Engineer: How does a binder cover exposed greasy side chains while also satisfying the charges and backbone groups beside them? That is the problem at this site on a recombinase family protein from Nocardia.

The target sequence: MRYKPAALGYLRCDVSGISQLWDETQVRRLAERFGYDFCGMVVFDPKSGRPPLARLKAQATRLDAEAVIVPSPDHFEGGQIPGSLVKQLDVITVHPEETYARRSMPPLRDLPPVPADGT

The 65-residue starting minibinder: QNMHFYEDDDSEERFREQAKEFEEELEELLKNGASREEIRKFLRHFYFFLMMYAAFQRRRRRRRR

The predicted pose of the binder on its target:
Amino acid sequence: MRYKPAALGYLRCDVSGISQLWDETQVRRLAERFGYDFCGMVVFDPKSGRPPLARLKAQATRLDAEAVIVPSPDHFEGGQIPGSLVKQLDVITVHPEETYARRSMPPLRDLPPVPADGT
Amino acid sequence: QNMHFYEDDDSEERFREQAKEFEEELEELLKNGASREEIRKFLRHFYFFLMMYAAFQRRRRRRRR
């Protein structure tokens, strides 16, 4: 049986609005298409008063996740992928579809995930 | 798989808050004269919400048994 790396989803509920459940579905589908074991969705609500990325980083460490998938860069402050997050995780966006690899310099335009049939 | 997150335990309250978002958006669409594209987007997301809620209710019934 082939090993599957773990991935998490992340979104801000105030950015997704009525699209939240759809966004979660697209995130999960992209994770599965890329061959990840999708471990769950971290949803940040600004009304919580907590730091936006703290729970995500904690869960990524606990689960040994290798990637986080988000609906778009708009879910991060200033619409920018945080450098501190990329130091810990590959960051993958759905729209546009891009990967910000932890050890790579600009986003990669990789081949589509064509795993040996995501088995 | 057994290490799922719940931002709030994906509970009845989560679905109520999402329904409130749909209600508020519907009010805005009616007030501002929505385009066909806006209406289609609203309905697509609302359909997804209803599917997800129905699935949640089935899982809840199984847990109560």

Analyst: The complexes are computed models, so structures and binding outcomes alike are predictions rather than measurements. Each variant is compared with the template, the best binder so far.

Engineer: What happens to affinity when p.Arg14Glu/p.Phe49Leu is introduced?

Analyst: Predicted affinity falls sharply. Arg14, in the binder's first helix, forms a salt bridge with target Glu24, while Phe49, in the second, grazes target Leu21. Glutamate could repel Glu24, but the variant has no reliable pose, and neither swap is isolated.

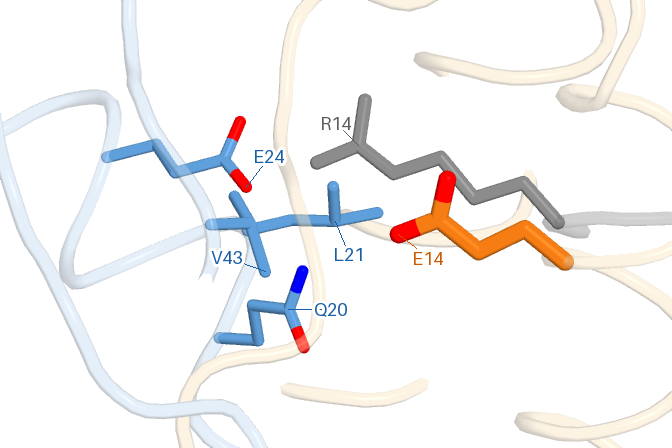
The p.Arg14Glu swap is overlaid on the earlier pose near target Gln20, Leu21, Glu24 and Val43, with the old side chain gray, the new orange and target residues blue. Throughout, dashed lines are the polar contacts of just the one model drawn; the discussion ignores those that don't recur across predictions.

Engineer: Does p.Arg44Phe/p.Phe49Lys retain less affinity than the template?

Analyst: Yes, far less is predicted, and its placement is uncertain. Binder Arg44 has no stable contact to lose, whereas Lys49 would put a charge beside the target's greasy Leu21, a plausible cost.

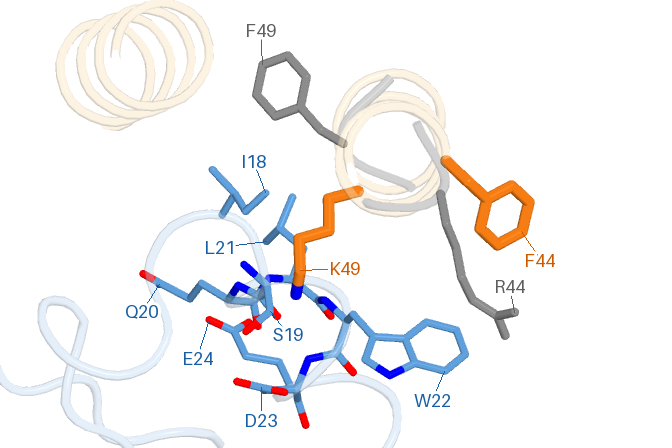
The p.Arg44Phe/p.Phe49Lys variant is overlaid on the earlier pose near target Leu21 and Trp22.

Engineer: Is p.Met3Phe/p.Arg44Phe bad news for binding?

Analyst: No, predicted binding improves greatly, and this becomes the template. Neither old residue holds a steady contact. Now Phe3, on the binder's strand, rests against target Val42 and Arg55, and Phe44 meets target Trp22. Both rings may bury exposed surface, though their contributions cannot be separated.

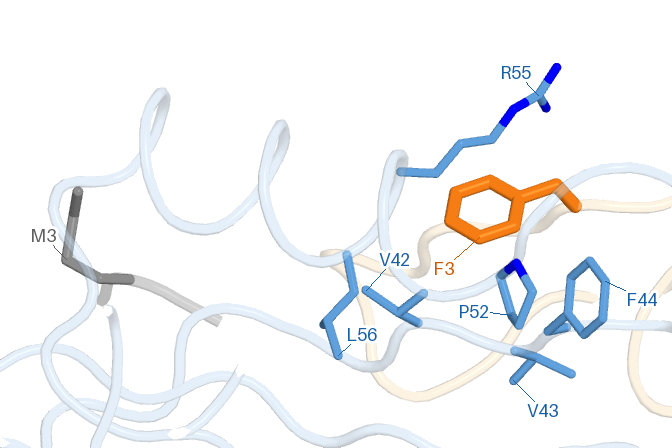
The p.Met3Phe swap appears near target Val42, Arg55 and Leu56, with the old binder overlaid on the new pose.

Engineer: What does p.Gln18Met/p.His45Asn do to affinity?

Analyst: It greatly reduces modelled affinity. Binder position 18 touches target Leu21 either way. Asn45 keeps the histidine's contacts with target Ile18 and Ser19 and hydrogen-bonds to the serine, but loses Trp22. Binder Phe5 also sheds packing, so lost coverage may outweigh the new bond.

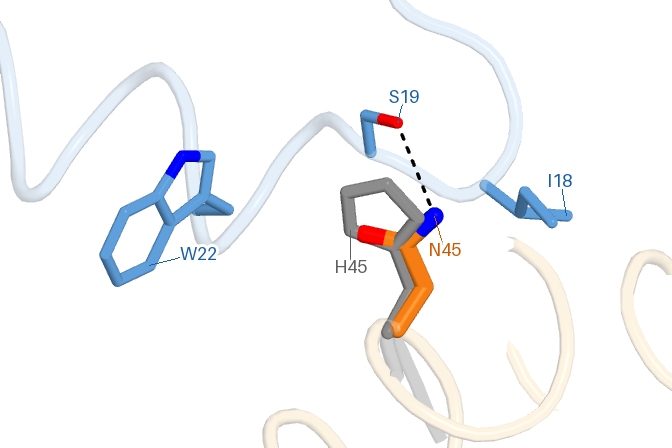
The p.His45Asn swap is shown with target Ile18, Ser19 and Trp22.

Engineer: How would you describe the impact of p.Glu21Ile/p.Phe48Asn on binding?

Analyst: Negative, the predictions say. Ile21 settles against target Ile18, which the glutamate only brushes. However, Phe48 in the second helix covers target Leu21, Trp22 and Thr25, and small, polar asparagine hardly reaches that patch, probably the greater loss.

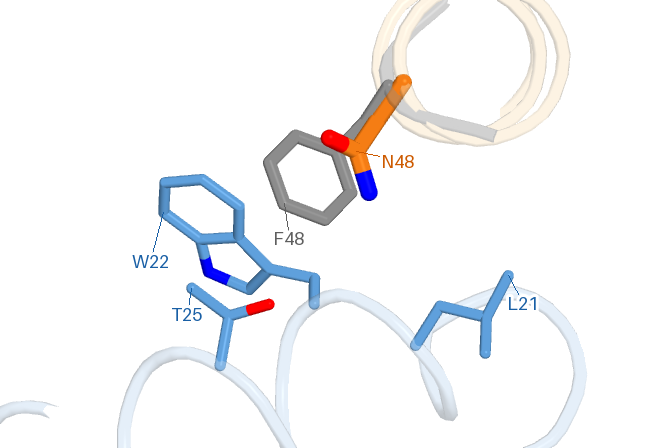
The p.Phe48Asn swap is shown with target Leu21, Trp22 and Thr25.

Engineer: Evaluate the effect of p.Tyr6Ile/p.Phe22Trp on affinity.

Analyst: Computed affinity decreases steeply. In the template, Tyr6 pairs its backbone with target Met41 and leans on Val43, while binder Phe22 meets target Ile18. Reshaping either side chain might spoil the fit, but there is no dependable pose to show how.

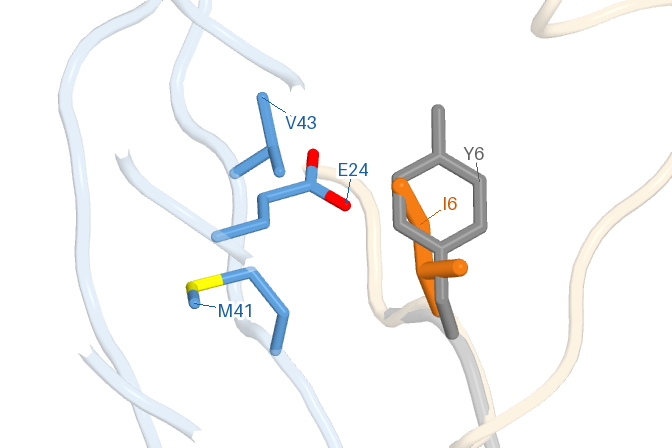
The p.Tyr6Ile swap appears beside target Glu24, Met41 and Val43.

Engineer: What happens to affinity with p.Glu7Asn/p.Phe48Arg?

Analyst: It is predicted to fall a long way, with no trustworthy pose. Glu7, in a binder loop, only skims target Cys39 and Gly40, so I suspect the exchange of Phe48's well-packed ring for a charge.

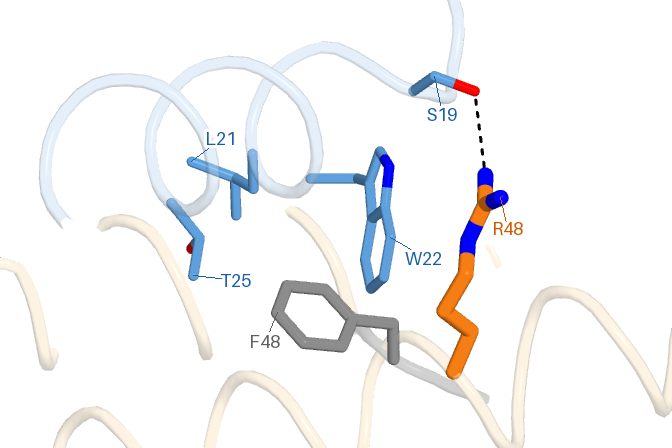
The p.Phe48Arg swap appears beside target Leu21, Trp22 and Thr25.

Engineer: Does p.Glu21Lys retain less affinity than the template?

Analyst: No, it is predicted to hold more, and it becomes the template. Where glutamate grazes target Ile18, lysine hydrogen-bonds to target Gln20 and the backbone of Cys13 and Gly17. Its long side chain ends in a donor, which likely suits these carbonyl oxygens. Binder Gln18 also gains a bond to target Gln20.

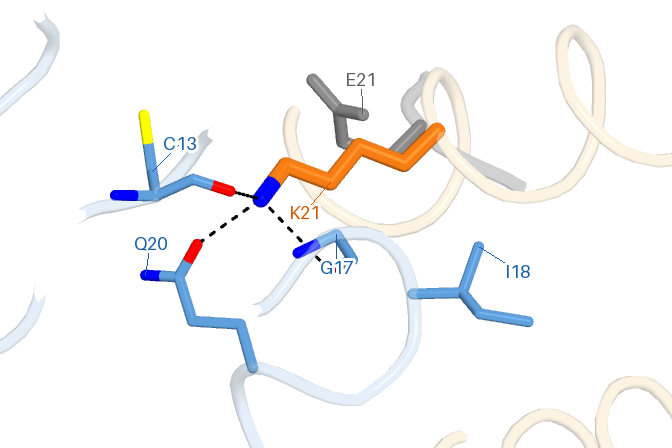
The p.Glu21Lys swap is drawn with target Cys13, Gly17, Ile18 and Gln20.

Engineer: Is p.Gln18Arg/p.Phe48Tyr bad news for binding?

Analyst: Yes, very bad news in the models. Arg18 loses the glutamine's hydrogen bond to target Gln20. Tyr48 still covers target Leu21 and Trp22 and bonds to Thr25, but binder Phe3, Phe5 and Phe15 lose contacts, suggesting a wider disturbance.

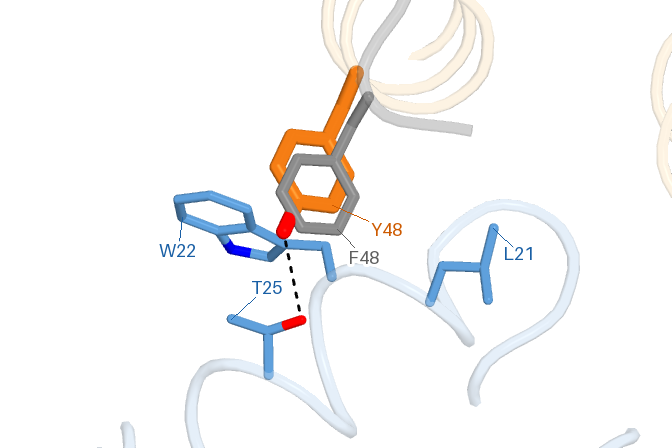
The p.Phe48Tyr swap is drawn with target Leu21, Trp22 and Thr25.

Engineer: What does p.Lys21Leu/p.Phe42Ile do to affinity?

Analyst: It cuts predicted affinity heavily. Leucine cannot make the lysine's hydrogen bonds and merely brushes target Gly17 and Ile18. Binder position 42 touches Ile18 with either side chain, so the lost bonds seem the likelier cause.

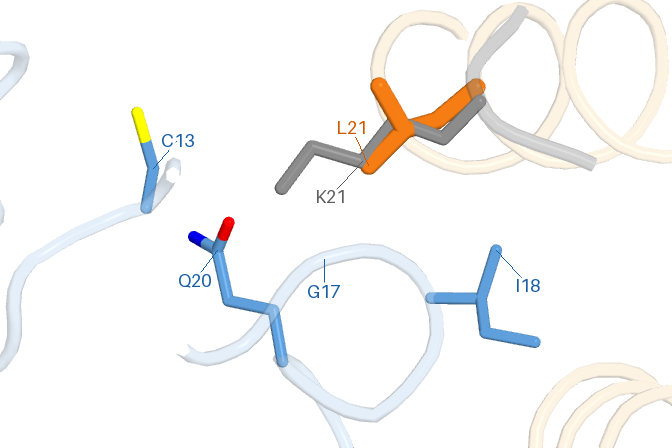
The p.Lys21Leu swap is shown with target Cys13, Gly17, Ile18 and Gln20.

Engineer: How would you describe the impact of p.Gln18Met/p.Phe44Leu?

Analyst: The expected effect on binding is negative. Met18 stays against target Gln20 without the hydrogen bond, Leu44 loses the ring's contact with target Trp22, and binder Lys21 lets go of target Gly17's backbone. Any of these could contribute.

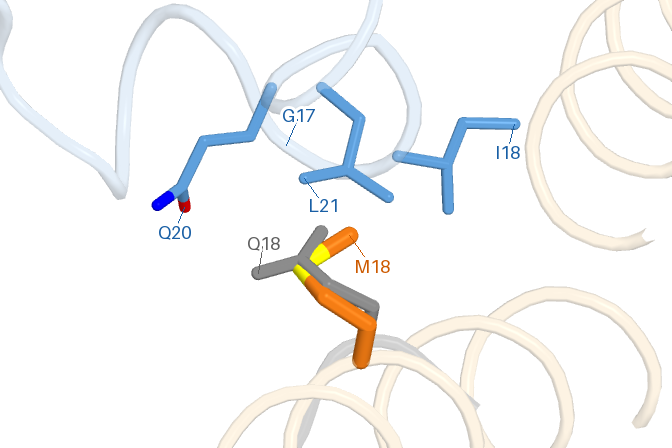
The p.Gln18Met swap appears beside target Gln20 and Leu21.

Engineer: Evaluate the effect of p.His45Tyr.

Analyst: Predicted affinity shows no discernible change, so the template stays. Tyrosine lies against target Ile18, Ser19 and Trp22 as histidine does, suggesting that either ring serves.

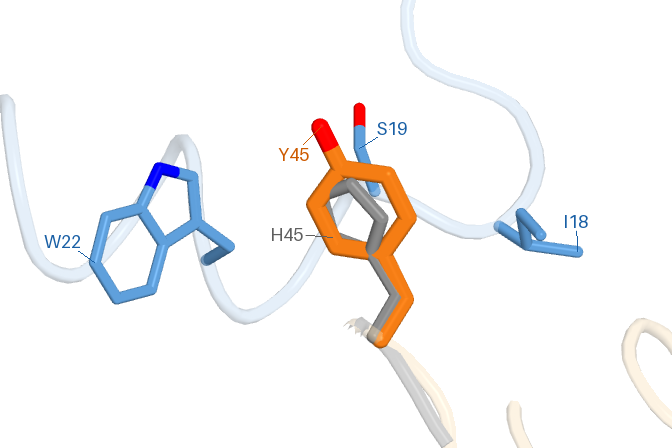
The p.His45Tyr swap appears beside target Ile18, Ser19 and Trp22.

Engineer: What happens to affinity when p.Gln1Asp/p.Asp10Tyr is introduced?

Analyst: Modelled affinity rises, making this the template. Both binder loop positions previously lack stable contacts. Asp1 now forms a salt bridge with target Arg55, while Tyr10 covers target Leu21 and Glu24 and hydrogen-bonds to the latter. Either could explain the gain. Target Leu21 also picks up binder Met52 while losing Phe15 and Gln18.

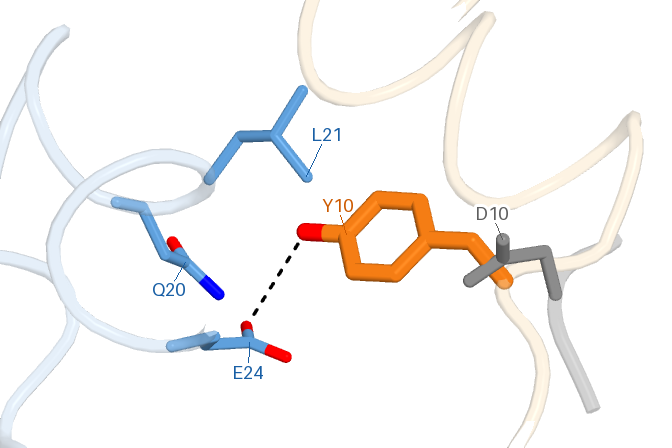
The p.Asp10Tyr swap is drawn with target Gln20, Leu21 and Glu24.

Engineer: Does p.Glu28Arg retain less affinity than the template?

Analyst: No, about the same is predicted, and the swap is not kept. Neither side chain at this first-helix position steadily touches the target, which probably explains why reversing the charge matters little.

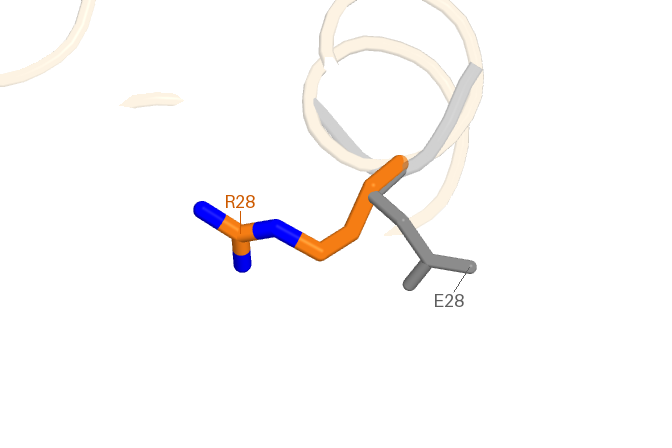
The p.Glu28Arg swap is shown with no target residue close enough to draw.

Engineer: Is p.His45Asn/p.Phe48Arg bad news for binding?

Analyst: Yes, predicted binding weakens. Asn45 bonds to target Ser19 but leaves Trp22, and Arg48 keeps target Trp22 but leaves Leu21 and Thr25. Binder Tyr10 finds new hydrogen-bond partners, apparently too little compensation for the missing rings.

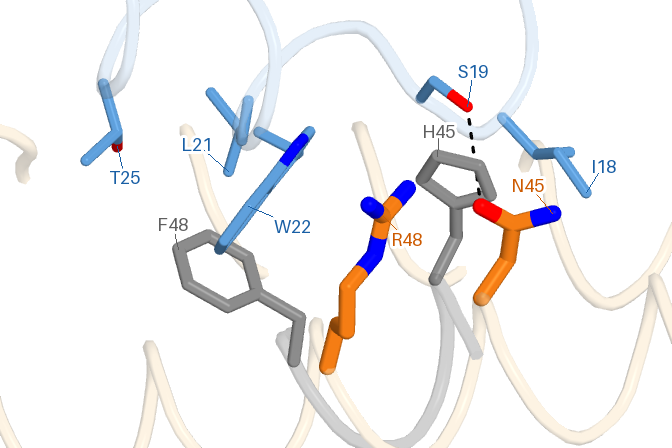
The p.His45Asn/p.Phe48Arg swaps appear with target Ile18, Ser19, Leu21, Trp22 and Thr25.

Engineer: What does p.Phe5Trp/p.Phe48Leu do to affinity?

Analyst: It reduces computed affinity sharply. On the strand, Trp5 keeps the phenylalanine's contacts and adds target Val42. Leu48 loses target Leu21 and Thr25, retaining only Trp22. Being greasy may not suffice at 48, though the bulkier Trp5 could also cost something.

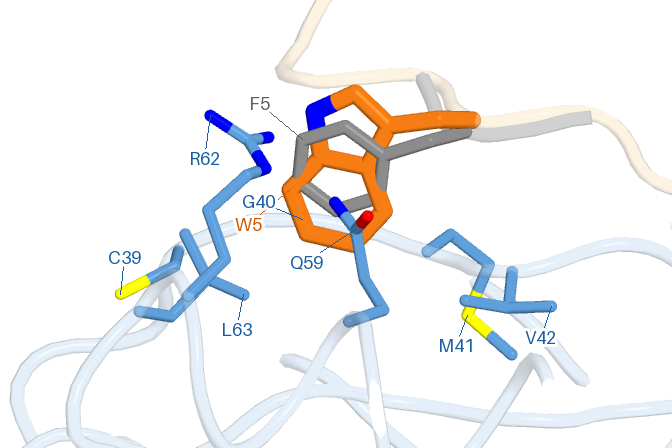
The p.Phe5Trp swap is shown with target Met41, Val42, Gln59 and Leu63.

Engineer: How would you describe the impact of p.Phe48Gln?

Analyst: Strongly negative for predicted binding. Glutamine touches target Trp22 but gives up Leu21 and Thr25. This swap stands alone, so it shows that position 48 matters, probably because a broad, nonpolar ring spans the patch.

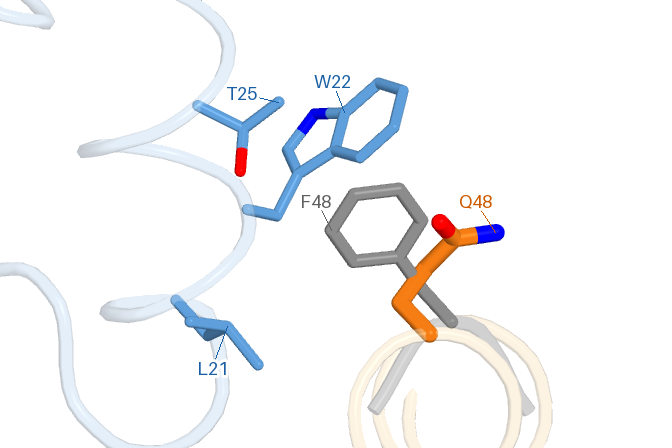
The p.Phe48Gln swap is shown with target Leu21, Trp22 and Thr25.

Engineer: Which design ranks best overall?

Analyst: The one carrying p.Gln1Asp/p.Met3Phe/p.Asp10Tyr/p.Glu21Lys/p.Arg44Phe. It is predicted to bind far better than the start, with a confidently modelled interface.

Its sequence: DNFHFYEDDYSEERFREQAKKFEEELEELLKNGASREEIRKFLFHFYFFLMMYAAFQRRRRRRRR

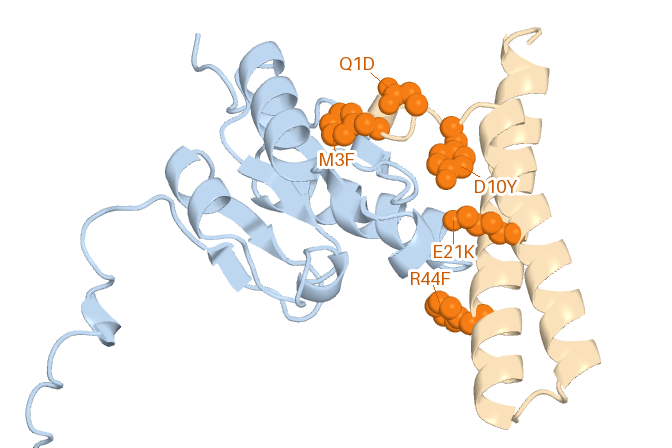
The final complex shows the target in pale blue and the binder in pale orange, with side chains that differ from the start as orange spheres.

Engineer: What does this target want from a binder?

Analyst: The predictions favor a strand whose His4 and Tyr6 pair backbones with target Val43 and Met41. Beside them, binder Phe3 covers target Val42, Arg55 and Leu56, and binder Phe5 reaches target Leu8 and Leu63.

They also favor rings around target Ile18, Leu21 and Trp22. The evidence is clearest for binder Phe48, which is accompanied by phenylalanines at 22, 42, 44 and 49 and histidine or tyrosine at 45. Polar partners complete the interface: binder Lys21 for target Gly17's backbone and Gln20, binder Gln18 for that same glutamine, binder Asp1 for target Arg55, and binder Tyr10 and Arg14 for target Glu24.

The models disfavor replacing Phe48. Paired swaps also argue, less conclusively, against removing rings at binder positions 44, 45 and 49, losing hydrogen bonds at 18 and 21, or placing an acid at 14, opposite target Glu24.